The target is a 4-methyl-5(B-hydroxyethyl)-thiazole monophosphate biosynthesis protein from Thermaceae, or possibly one domain of it. Every structure here is computed, and so is every verdict on binding; nothing has been measured.

Target sequence: MRIGVLLTMGFLEAEAAPVLDAVRILREAGAGIEAFTLAKSRHALEGAAGTVWTAKYALSARPELDVLVVPGSKGLARAARDLQIELWLEEVWPRLEAVFLGANGPVFLGELGRAPQLVAAHPAYADEVKRYAKLGHETAYAVGKVTTTAGYLFLLGALLDHLQSAEFDIEPVLEQMALAFD

The site combines helical residues, from Ala80 to Glu90 and from Gly110 to Leu112, with a loop running from Gly113 to Gln117. Leu83, Leu87 and Leu112 offer nonpolar surface, Glu86 and Glu90 negative charge, and Arg81 and Arg114 positive charge.

The binder is a 70-residue minibinder that meets this site with helices 1 and 3.

Starting sequence: MTVEEAIERLREARRQLNELEARAKTSEEAREELERLKVDVRAEARRLRREFGGDDKFAQLYEVVMRLAA

In silico complex, binder last:
Amino acid sequence: MRIGVLLTMGFLEAEAAPVLDAVRILREAGAGIEAFTLAKSRHALEGAAGTVWTAKYALSARPELDVLVVPGSKGLARAARDLQIELWLEEVWPRLEAVFLGANGPVFLGELGRAPQLVAAHPAYADEVKRYAKLGHETAYAVGKVTTTAGYLFLLGALLDHLQSAEFDIEPVLEQMALAFD
Amino acid sequence: MTVEEAIERLREARRQLNELEARAKTSEEAREELERLKVDVRAEARRLRREFGGDDKFAQLYEVVMRLAA
Repeated sequence: MRIGVLLTMGFLEAEAAPVLDAVRILREAGAGIEAFTLAKSRHALEGAAGTVWTAKYALSARPELDVLVVPGSKGLARAARDLQIELWLEEVWPRLEAVFLGANGPVFLGELGRAPQLVAAHPAYADEVKRYAKLGHETAYAVGKVTTTAGYLFLLGALLDHLQSAEFDIEPVLEQMALAFD
Repeated sequence: MTVEEAIERLREARRQLNELEARAKTSEEAREELERLKVDVRAEARRLRREFGGDDKFAQLYEVVMRLAA
């Protein structure tokens, strides 16, 4: 299983990094899984916390992926209107097994007409998200291949639930990241 | 009309096609509506192309919209 993490300007490191590290833990435990970062280009990209990352792949490299993870960002609506990102997403969409969205993720898919009607999101982004979908009470909603989340560690939690349902042993992640038990 | 307004019309058409395609999976009524929308979208996109087809951004989005409306 190949998991792509799409980075956009102002991305939440708190959403991207836990996903990347959880998949690393699984891969090092012997699971047939990997995660990688992608972005419009391989230019330096600043996150919300001021860290600077270079994605492993530019979208033009067309890396194969089964699962897309989109961390929340203040620039996410703008990213959804970027021609390279728009064209890339429409190209890969039919082959995606699942899509997981961070704190304001419904904004990203809503610009493309692909947001579910009922979504989860972080309260800080509720007004922005409500332009595209009905905001529910739950921390995650899975509708078809799309899972929306309240963001932060709820994004990781939704991904881990999916991986467990796909018969991955997530126990090494729960132990190493101290996530087990609640 | 500006080229930016024409691009926005293509984005709106894509949004409508994607939303209706999702509903058409479980509704025969939505499936019939989708086929009518495809016809209307193709016609409008071709009209816009006559005026704006020289713009690179328009042309790339035009190809996406026509593929979705095929």

In its predicted pose, helix 1 supplies most of the polar contacts: Glu8 pairs with target Arg81, Arg11 and Arg14 with Glu86, and Asn18 hydrogen-bonds around Leu112 and Arg114. Helix 3 lays Lys57, Gln60, Leu61 and Val64 against Leu83 and Leu87. Each variant below is compared with the incumbent, the best design so far, and its edits are kept only if it ranks better.

What happens when two helix 1 arginines change together, in R14M/R23E?
Prediction: the variant ranks far worse. The incumbent's Arg14 packs on target Glu86 and Glu90 and forms a salt bridge with Glu86, while Arg23 only grazes Gln117. The variant has no reliably placed interface, so its new contacts cannot be read. Methionine cannot pair with the glutamates, which may contribute.

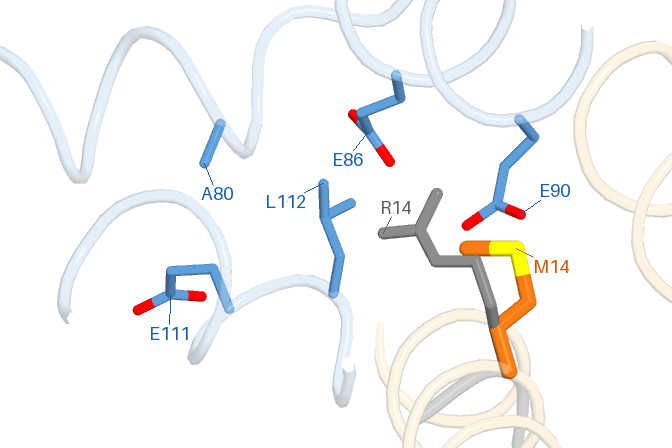
R14M, with the variant laid onto the earlier pose: old side chain gray, new one orange, and target Ala80, Glu86, Glu90, Glu111 and Leu112 blue. Each close-up shows one of several predicted models, with close polar atoms joined by dashes; the discussion ignores those that don't recur across predictions.

How does the interface respond to R14V/N18Y on helix 1 and L68Y on helix 3?
Prediction: the modelled interface deteriorates sharply. Asn18 had hydrogen-bonded to target Glu90 and Arg114 and to the backbone of Leu112; Leu68 was only marginally in contact. None of the replacements can be placed with confidence. Valine can neither pair nor hydrogen-bond with the glutamates near position 14, a plausible part of the loss.

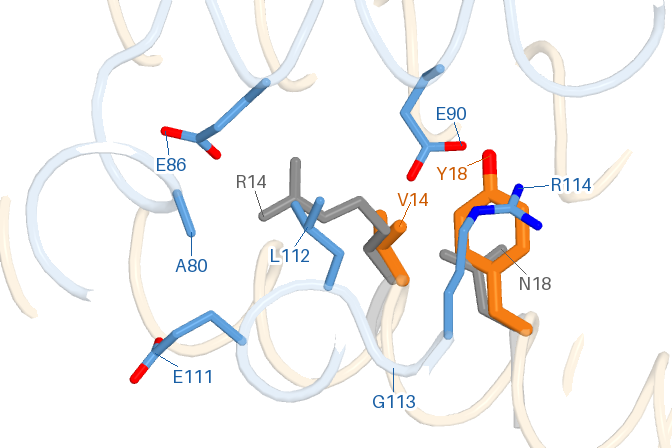
R14V and N18Y laid onto the earlier pose, with target Ala80, Glu86, Glu90, Glu111, Leu112, Gly113 and Arg114.

What do a shorter acid on helix 1 and an aromatic ring on helix 3 do, in E19D/K57F?
Prediction: far inferior by the score. Glu19 packs on target Gly113 and its backbone hydrogen-bonds to that glycine's backbone; Lys57 packs on Leu83. The variant's pose is too uncertain to show what either new residue does. These contacts don't explain the size of the drop, since phenylalanine could in principle also pack on a leucine.

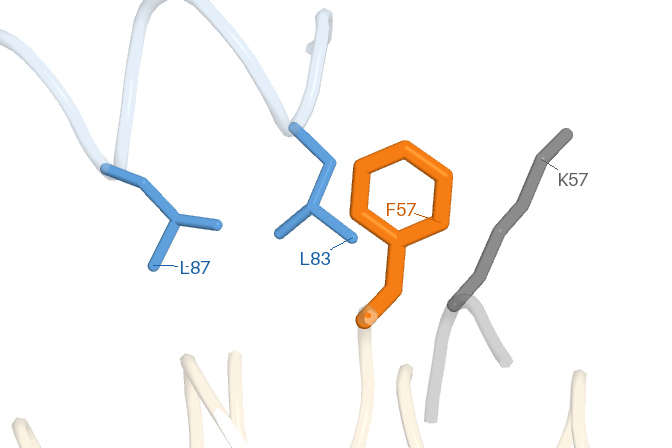
K57F, shown with target Leu83 and Leu87.

Helix 3 rests on the target's leucines. What does Q60Y/V64R do there?
Prediction: this pair is expected to impair binding badly. Gln60 packs on target Leu87, and Val64 on Leu87 and Glu90. With both changed, no dependable interface emerges. A likely factor is the large, charged arginine replacing a small nonpolar side chain beside Leu87, though tyrosine may share the blame.

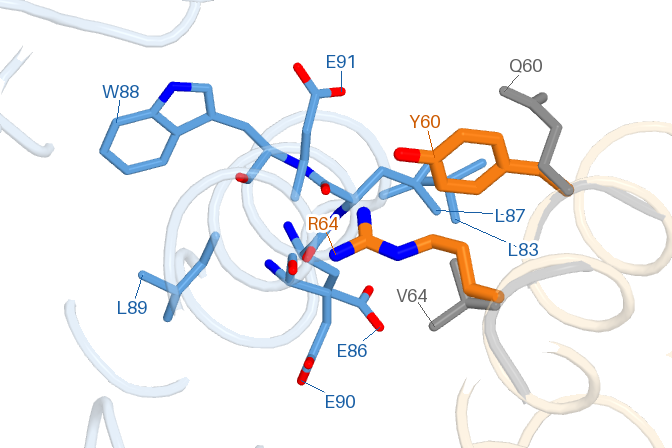
Q60Y and V64R laid onto the earlier pose, with target Leu83, Glu86, Leu87, Trp88, Leu89, Glu90 and Glu91.

What if two charged residues near the start of helix 1 become neutral amides, in E8Q/R11Q?
Prediction: the variant ranks far worse. Glu8 forms a salt bridge with target Arg81. Arg11 forms one with Glu86 and hydrogen-bonds to the backbone of Arg81, despite the like charge of that arginine nearby. Glutamine carries no charge, so neither salt bridge can form; that probably matters, but the model gives no trustworthy replacement contacts.

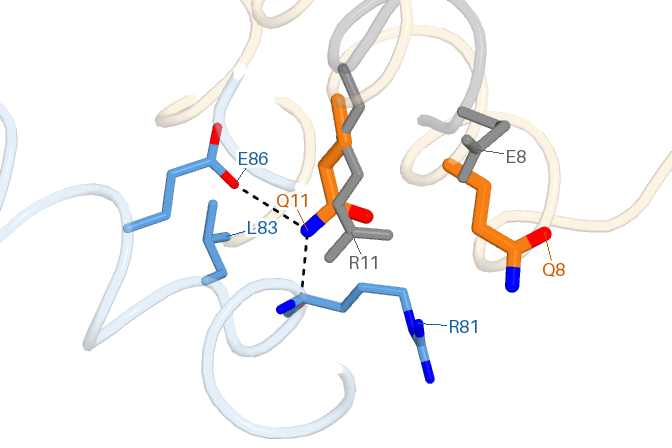
E8Q and R11Q, with target Arg81, Leu83 and Glu86.

Which way does R14W/N18L, a more nonpolar middle for helix 1, move the design?
Prediction: binding is predicted to be strongly impaired. Arg14's salt bridge with target Glu86 and Asn18's hydrogen bonds to Glu90, Arg114 and the Leu112 backbone are all at stake, and the variant's placement is unreliable. Leucine cannot hydrogen-bond through its side chain, so the loss at position 18 is a reasonable suspect, alongside the bulky tryptophan.

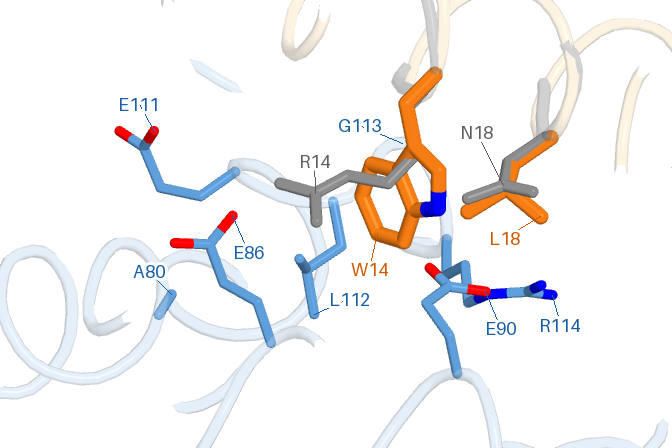
R14W and N18L laid onto the earlier pose, with target Ala80, Glu86, Glu90, Glu111, Leu112, Gly113 and Arg114.

What comes of E19M on helix 1 with V64I on helix 3?
Prediction: the variant ranks worse, though this time its pose is readable. Met19 keeps both the packing on target Gly113 and the backbone-to-backbone hydrogen bond. Ile64 still packs on Leu87 and Glu90, and Arg15 even gains packing on Glu111. The contacts therefore offer no explanation for the decline.

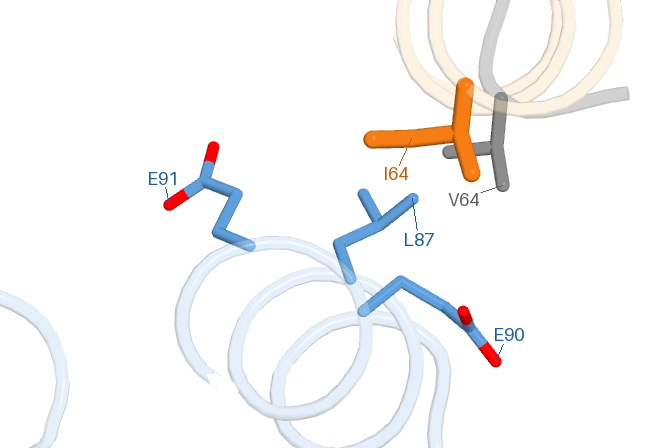
V64I, with target Leu87, Glu90 and Glu91.

How does the interface take three edits at once, R15H/N18V/Q60V?
Prediction: it deteriorates severely. Arg15 packs on target Leu112 and Gly113, Asn18 hydrogen-bonds around Leu112 and Arg114, and Gln60 packs on Leu87. No replacement settles into a credible position. Valine, like leucine, has no side-chain hydrogen bond to offer at position 18, which may be part of the problem.

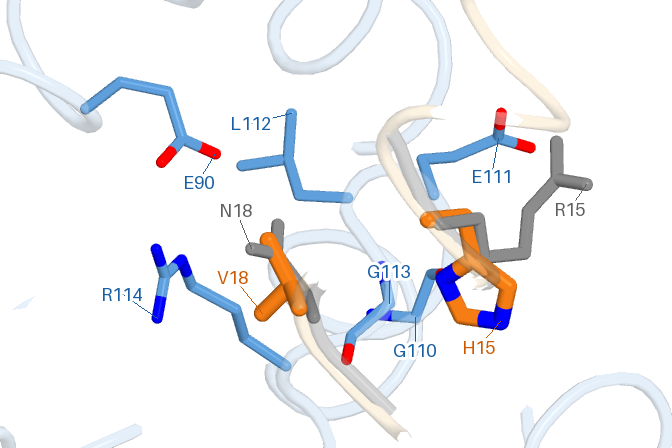
R15H and N18V laid onto the earlier pose, with target Glu90, Gly110, Glu111, Leu112, Gly113 and Arg114.

What does E19I/K57D do, removing a negative charge from helix 1 and adding one to helix 3?
Prediction: the modelled interface improves, and both edits join the incumbent. Ile19 still packs on target Gly113, though its backbone hydrogen bond is absent from this model. Asp57 keeps Lys57's packing on Leu83 and adds a hydrogen bond to Gln84. Nearby, Arg14 now also pairs with Glu90 and reaches the Leu112 backbone, while Glu8 loses its salt bridge with Arg81. The new polar contact at Gln84 may help, but the two edits are not separated.

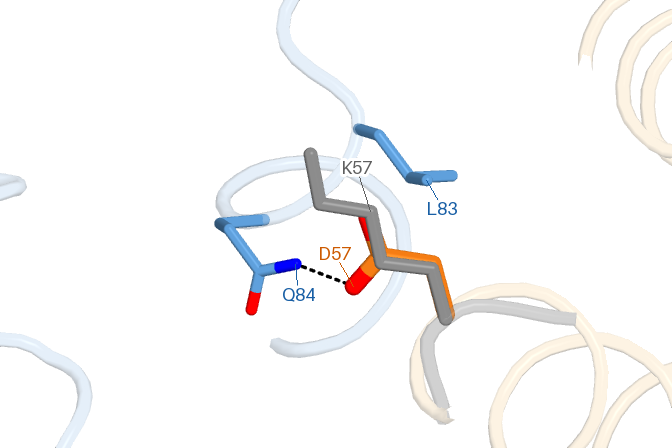
K57D, with the old binder laid onto the new pose and target Leu83 and Gln84 drawn.

With that incumbent, what follows from R11I on helix 1 and L68V on helix 3?
Prediction: far worse by the score. Arg11 packs on target Leu83 and Glu86, forms a salt bridge with Glu86 and hydrogen-bonds to the Arg81 backbone. Leu68 merely brushes Glu90 and Arg114. The variant yields no interface worth interpreting. Isoleucine can offer neither charge nor a side-chain hydrogen bond, a likely handicap beside Glu86.

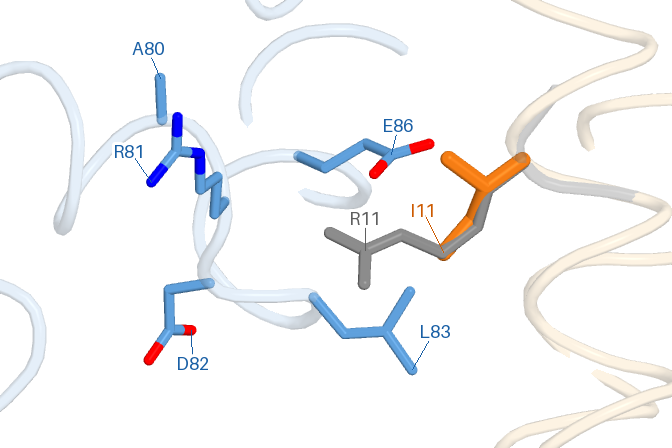
R11I laid onto the earlier pose, with target Ala80, Arg81, Asp82, Leu83 and Glu86.

How does R14Q/N18K/L68V fare, with an amide at 14 and a lysine at 18?
Prediction: it ranks far worse. Arg14's salt bridges with target Glu86 and Glu90 and Asn18's hydrogen bonds are put at risk together, and the computed pose cannot be trusted. Lysine brings positive charge close to target Arg114, a possible source of repulsion. Which edit does the damage remains open.

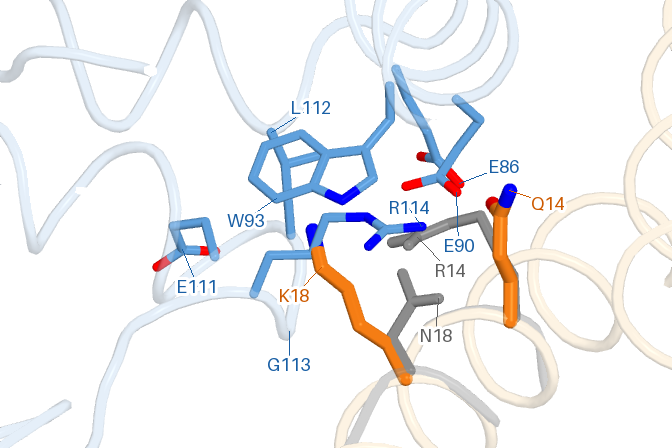
R14Q and N18K laid onto the earlier pose, with target Glu86, Glu90, Trp93, Glu111, Leu112, Gly113 and Arg114.

What if position 14 takes a shorter amide while helix 3 gains a charge, in R14N/L68K/A70Q?
Prediction: this variant is superior by the score, and all three edits are carried forward. Asn14 gives up Arg14's salt bridges but hydrogen-bonds to target Glu86 and Glu90. Lys68 forms a salt bridge with Glu90, though it also sits near like-charged Arg114. Residue 70, in the end loop, makes no steady contact before or after. Moving the positive charge to position 68 may help keep Glu90 satisfied.

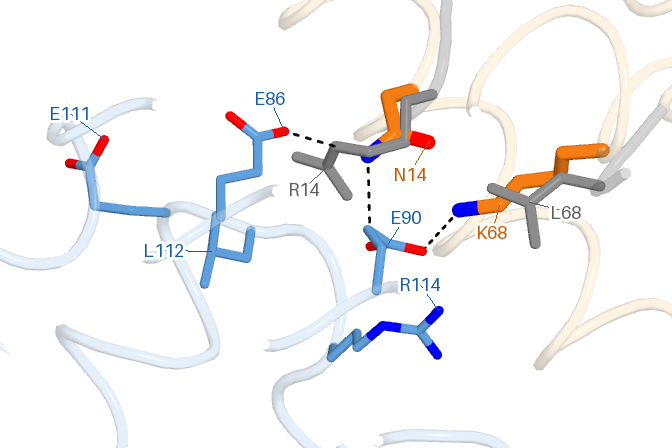
R14N and L68K, with target Glu86, Glu90, Glu111, Leu112 and Arg114.

Next, what do R15K on helix 1 and L61D on helix 3 do?
Prediction: the interface is predicted to deteriorate greatly. Arg15 packs on target Leu112 and Gly113; Leu61 packs on Leu83 and Leu87. Neither new side chain has a dependable position. Aspartate puts a charge where a nonpolar side chain met two leucines, which is the more obvious mismatch.

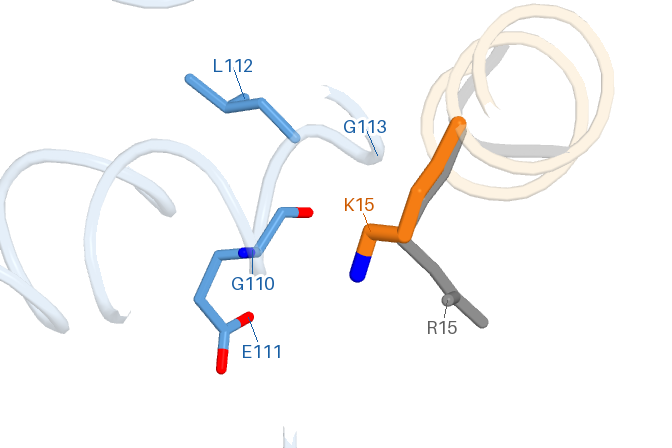
R15K laid onto the earlier pose, with target Gly110, Glu111, Leu112 and Gly113.

What does the same lysine do beside a glycine, in R15K/I19G?
Prediction: the score barely moves, so the incumbent stays. Lys15 packs on target Glu111 and Leu112 instead of Leu112 and Gly113. Ile19 had regained its backbone hydrogen bond to Gly113 in the incumbent; Gly19 keeps that bond but loses the side-chain packing. The backbone contact does not depend on a side chain, which may be why so little changes.

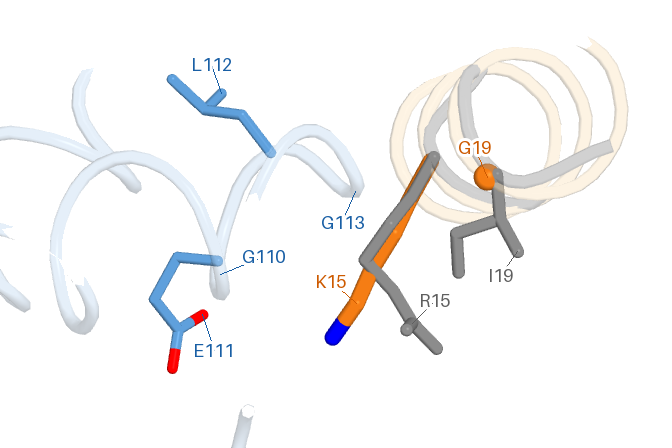
R15K and I19G, with target Gly110, Glu111, Leu112 and Gly113.

How does N14Y/I19N, an aromatic ring and an amide on helix 1, compare?
Prediction: the variant ranks far worse. Asn14 hydrogen-bonds to target Glu86 and Glu90, and Ile19 packs on Gly113. The model finds no convincing arrangement for their replacements. Tyrosine is much bulkier than asparagine and may not fit comfortably, but the polar residue at 19 could equally be responsible.

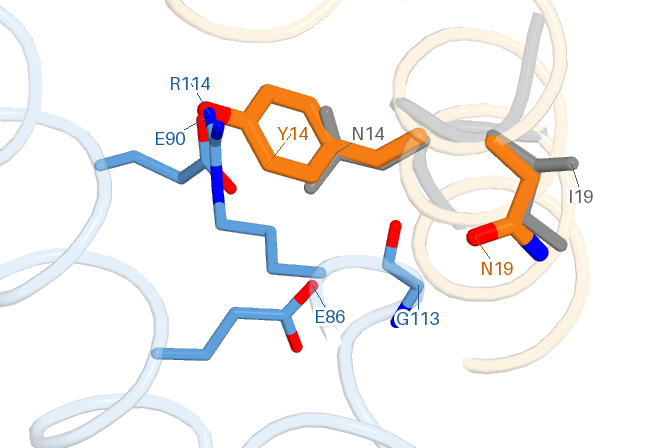
N14Y and I19N laid onto the earlier pose, with target Glu86, Glu90, Gly113 and Arg114.

What is the effect of R11N/L61G, which shortens a side chain on each contacting helix?
Prediction: binding is expected to suffer heavily. Arg11 holds target Glu86 by a salt bridge and hydrogen-bonds to the backbones of Ala80 and Arg81, while Leu61 packs on Leu83 and Leu87. The variant leaves no interface that can be read with confidence. Asparagine lacks the charge for Glu86 and glycine lacks a side chain to pack, so either loss could contribute.

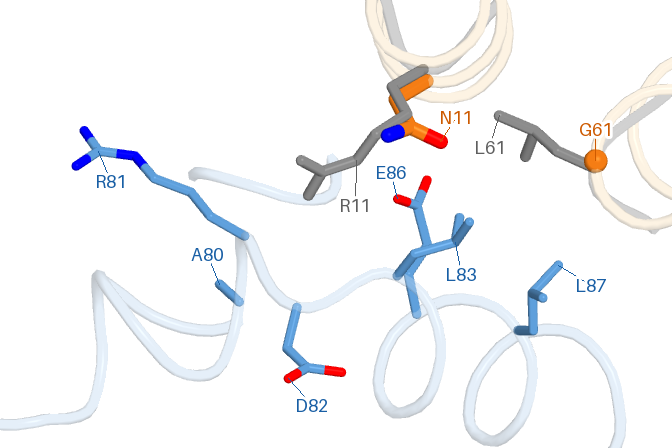
R11N and L61G laid onto the earlier pose, with target Ala80, Arg81, Asp82, Leu83, Glu86 and Leu87.

What happens with N14L/R23L on helix 1 and E28P on helix 2?
Prediction: the variant ranks worse, but with a readable pose. Leu14 packs on target Glu86 and Glu90 where Asn14 hydrogen-bonded to them. Leu23 touches Gln117 as faintly as Arg23 did, and residue 28 makes no steady contact either way. Lys68 also loses its salt bridge with Glu90. A nonpolar side chain facing two acids is a plausible weakness.

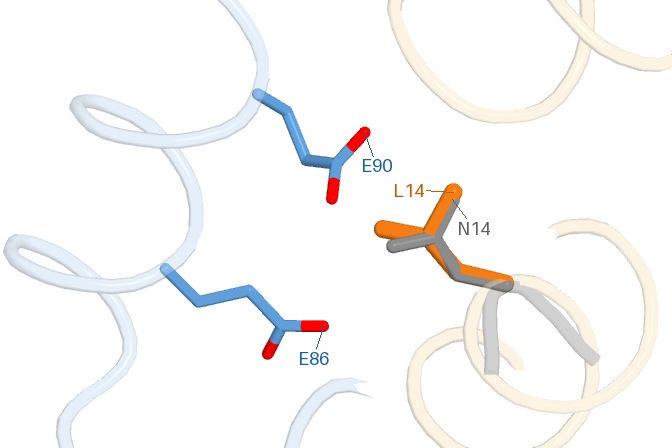
N14L, with target Glu86 and Glu90.

And what does A22Q on helix 1 do, alongside R46E on helix 2?
Prediction: the modelled interface improves, and both edits enter the incumbent. Ala22 had no steady contact; Gln22 hydrogen-bonds to the backbone of target Ala115. Residue 46 touches nothing steadily before or after, and Arg15 gives up its packing on Gly113. The longer polar side chain at 22 offers a likely reason for the gain, though R46E is not tested apart from it.

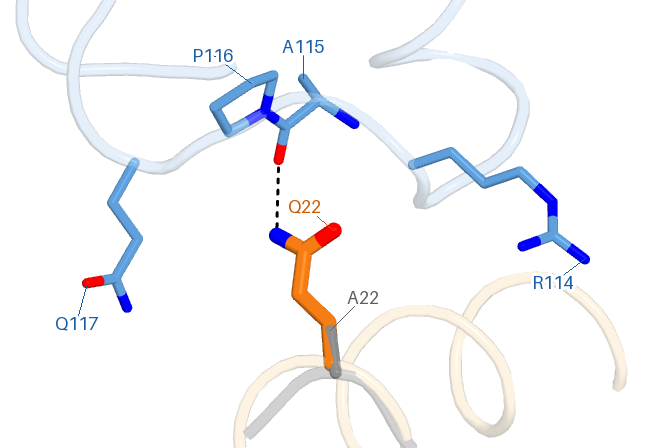
A22Q, with target Arg114, Ala115, Pro116 and Gln117.

This last variant is the overall best. It combines E19I/K57D, R14N/L68K/A70Q and A22Q/R46E, and is predicted to be far better than the starting design, with a confident interface.

Final sequence: MTVEEAIERLREANRQLNILEQRAKTSEEAREELERLKVDVRAEAERLRREFGGDDDFAQLYEVVMRKAQ

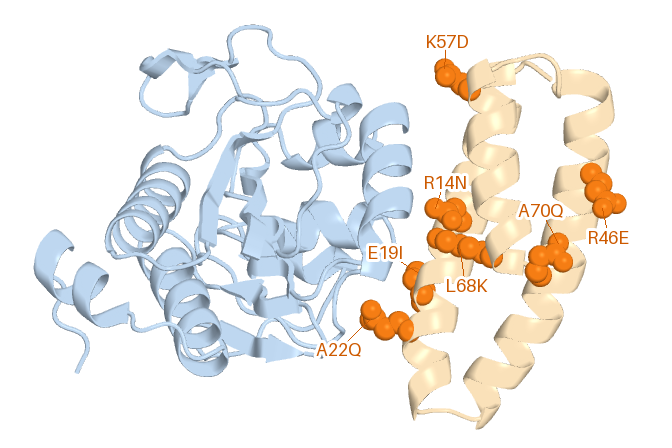
The whole final complex, target pale blue and binder pale orange, with side chains that differ from the start shown as orange spheres.

What the predictions favor is a polar helix 1 beside a helix 3 that is nonpolar at its center and polar toward its ends. At position 11, keep arginine for target Glu86 and the nearby backbone; every replacement tried there ranks far worse, always with a partner edit. At 14, a compact asparagine serves Glu86 and Glu90 in the best design, while nonpolar or aromatic choices rank worse in their combinations. Asn18 looks hard to replace, though it too was never changed alone. At 22, a glutamine that can reach the Ala115 backbone is favored.

On helix 3, Leu61 and Val64 suit the surface around Leu87; avoid charge at either. Aspartate at 57 can meet Gln84, and lysine at 68 can pair with Glu90. Positions 15 and 19 seem more forgiving: lysine at 15 and glycine at 19 together leave the ranking about level, but polar replacements at 19 accompany large losses. Because edits came in groups, these are preferences for the next design to test, not settled rules.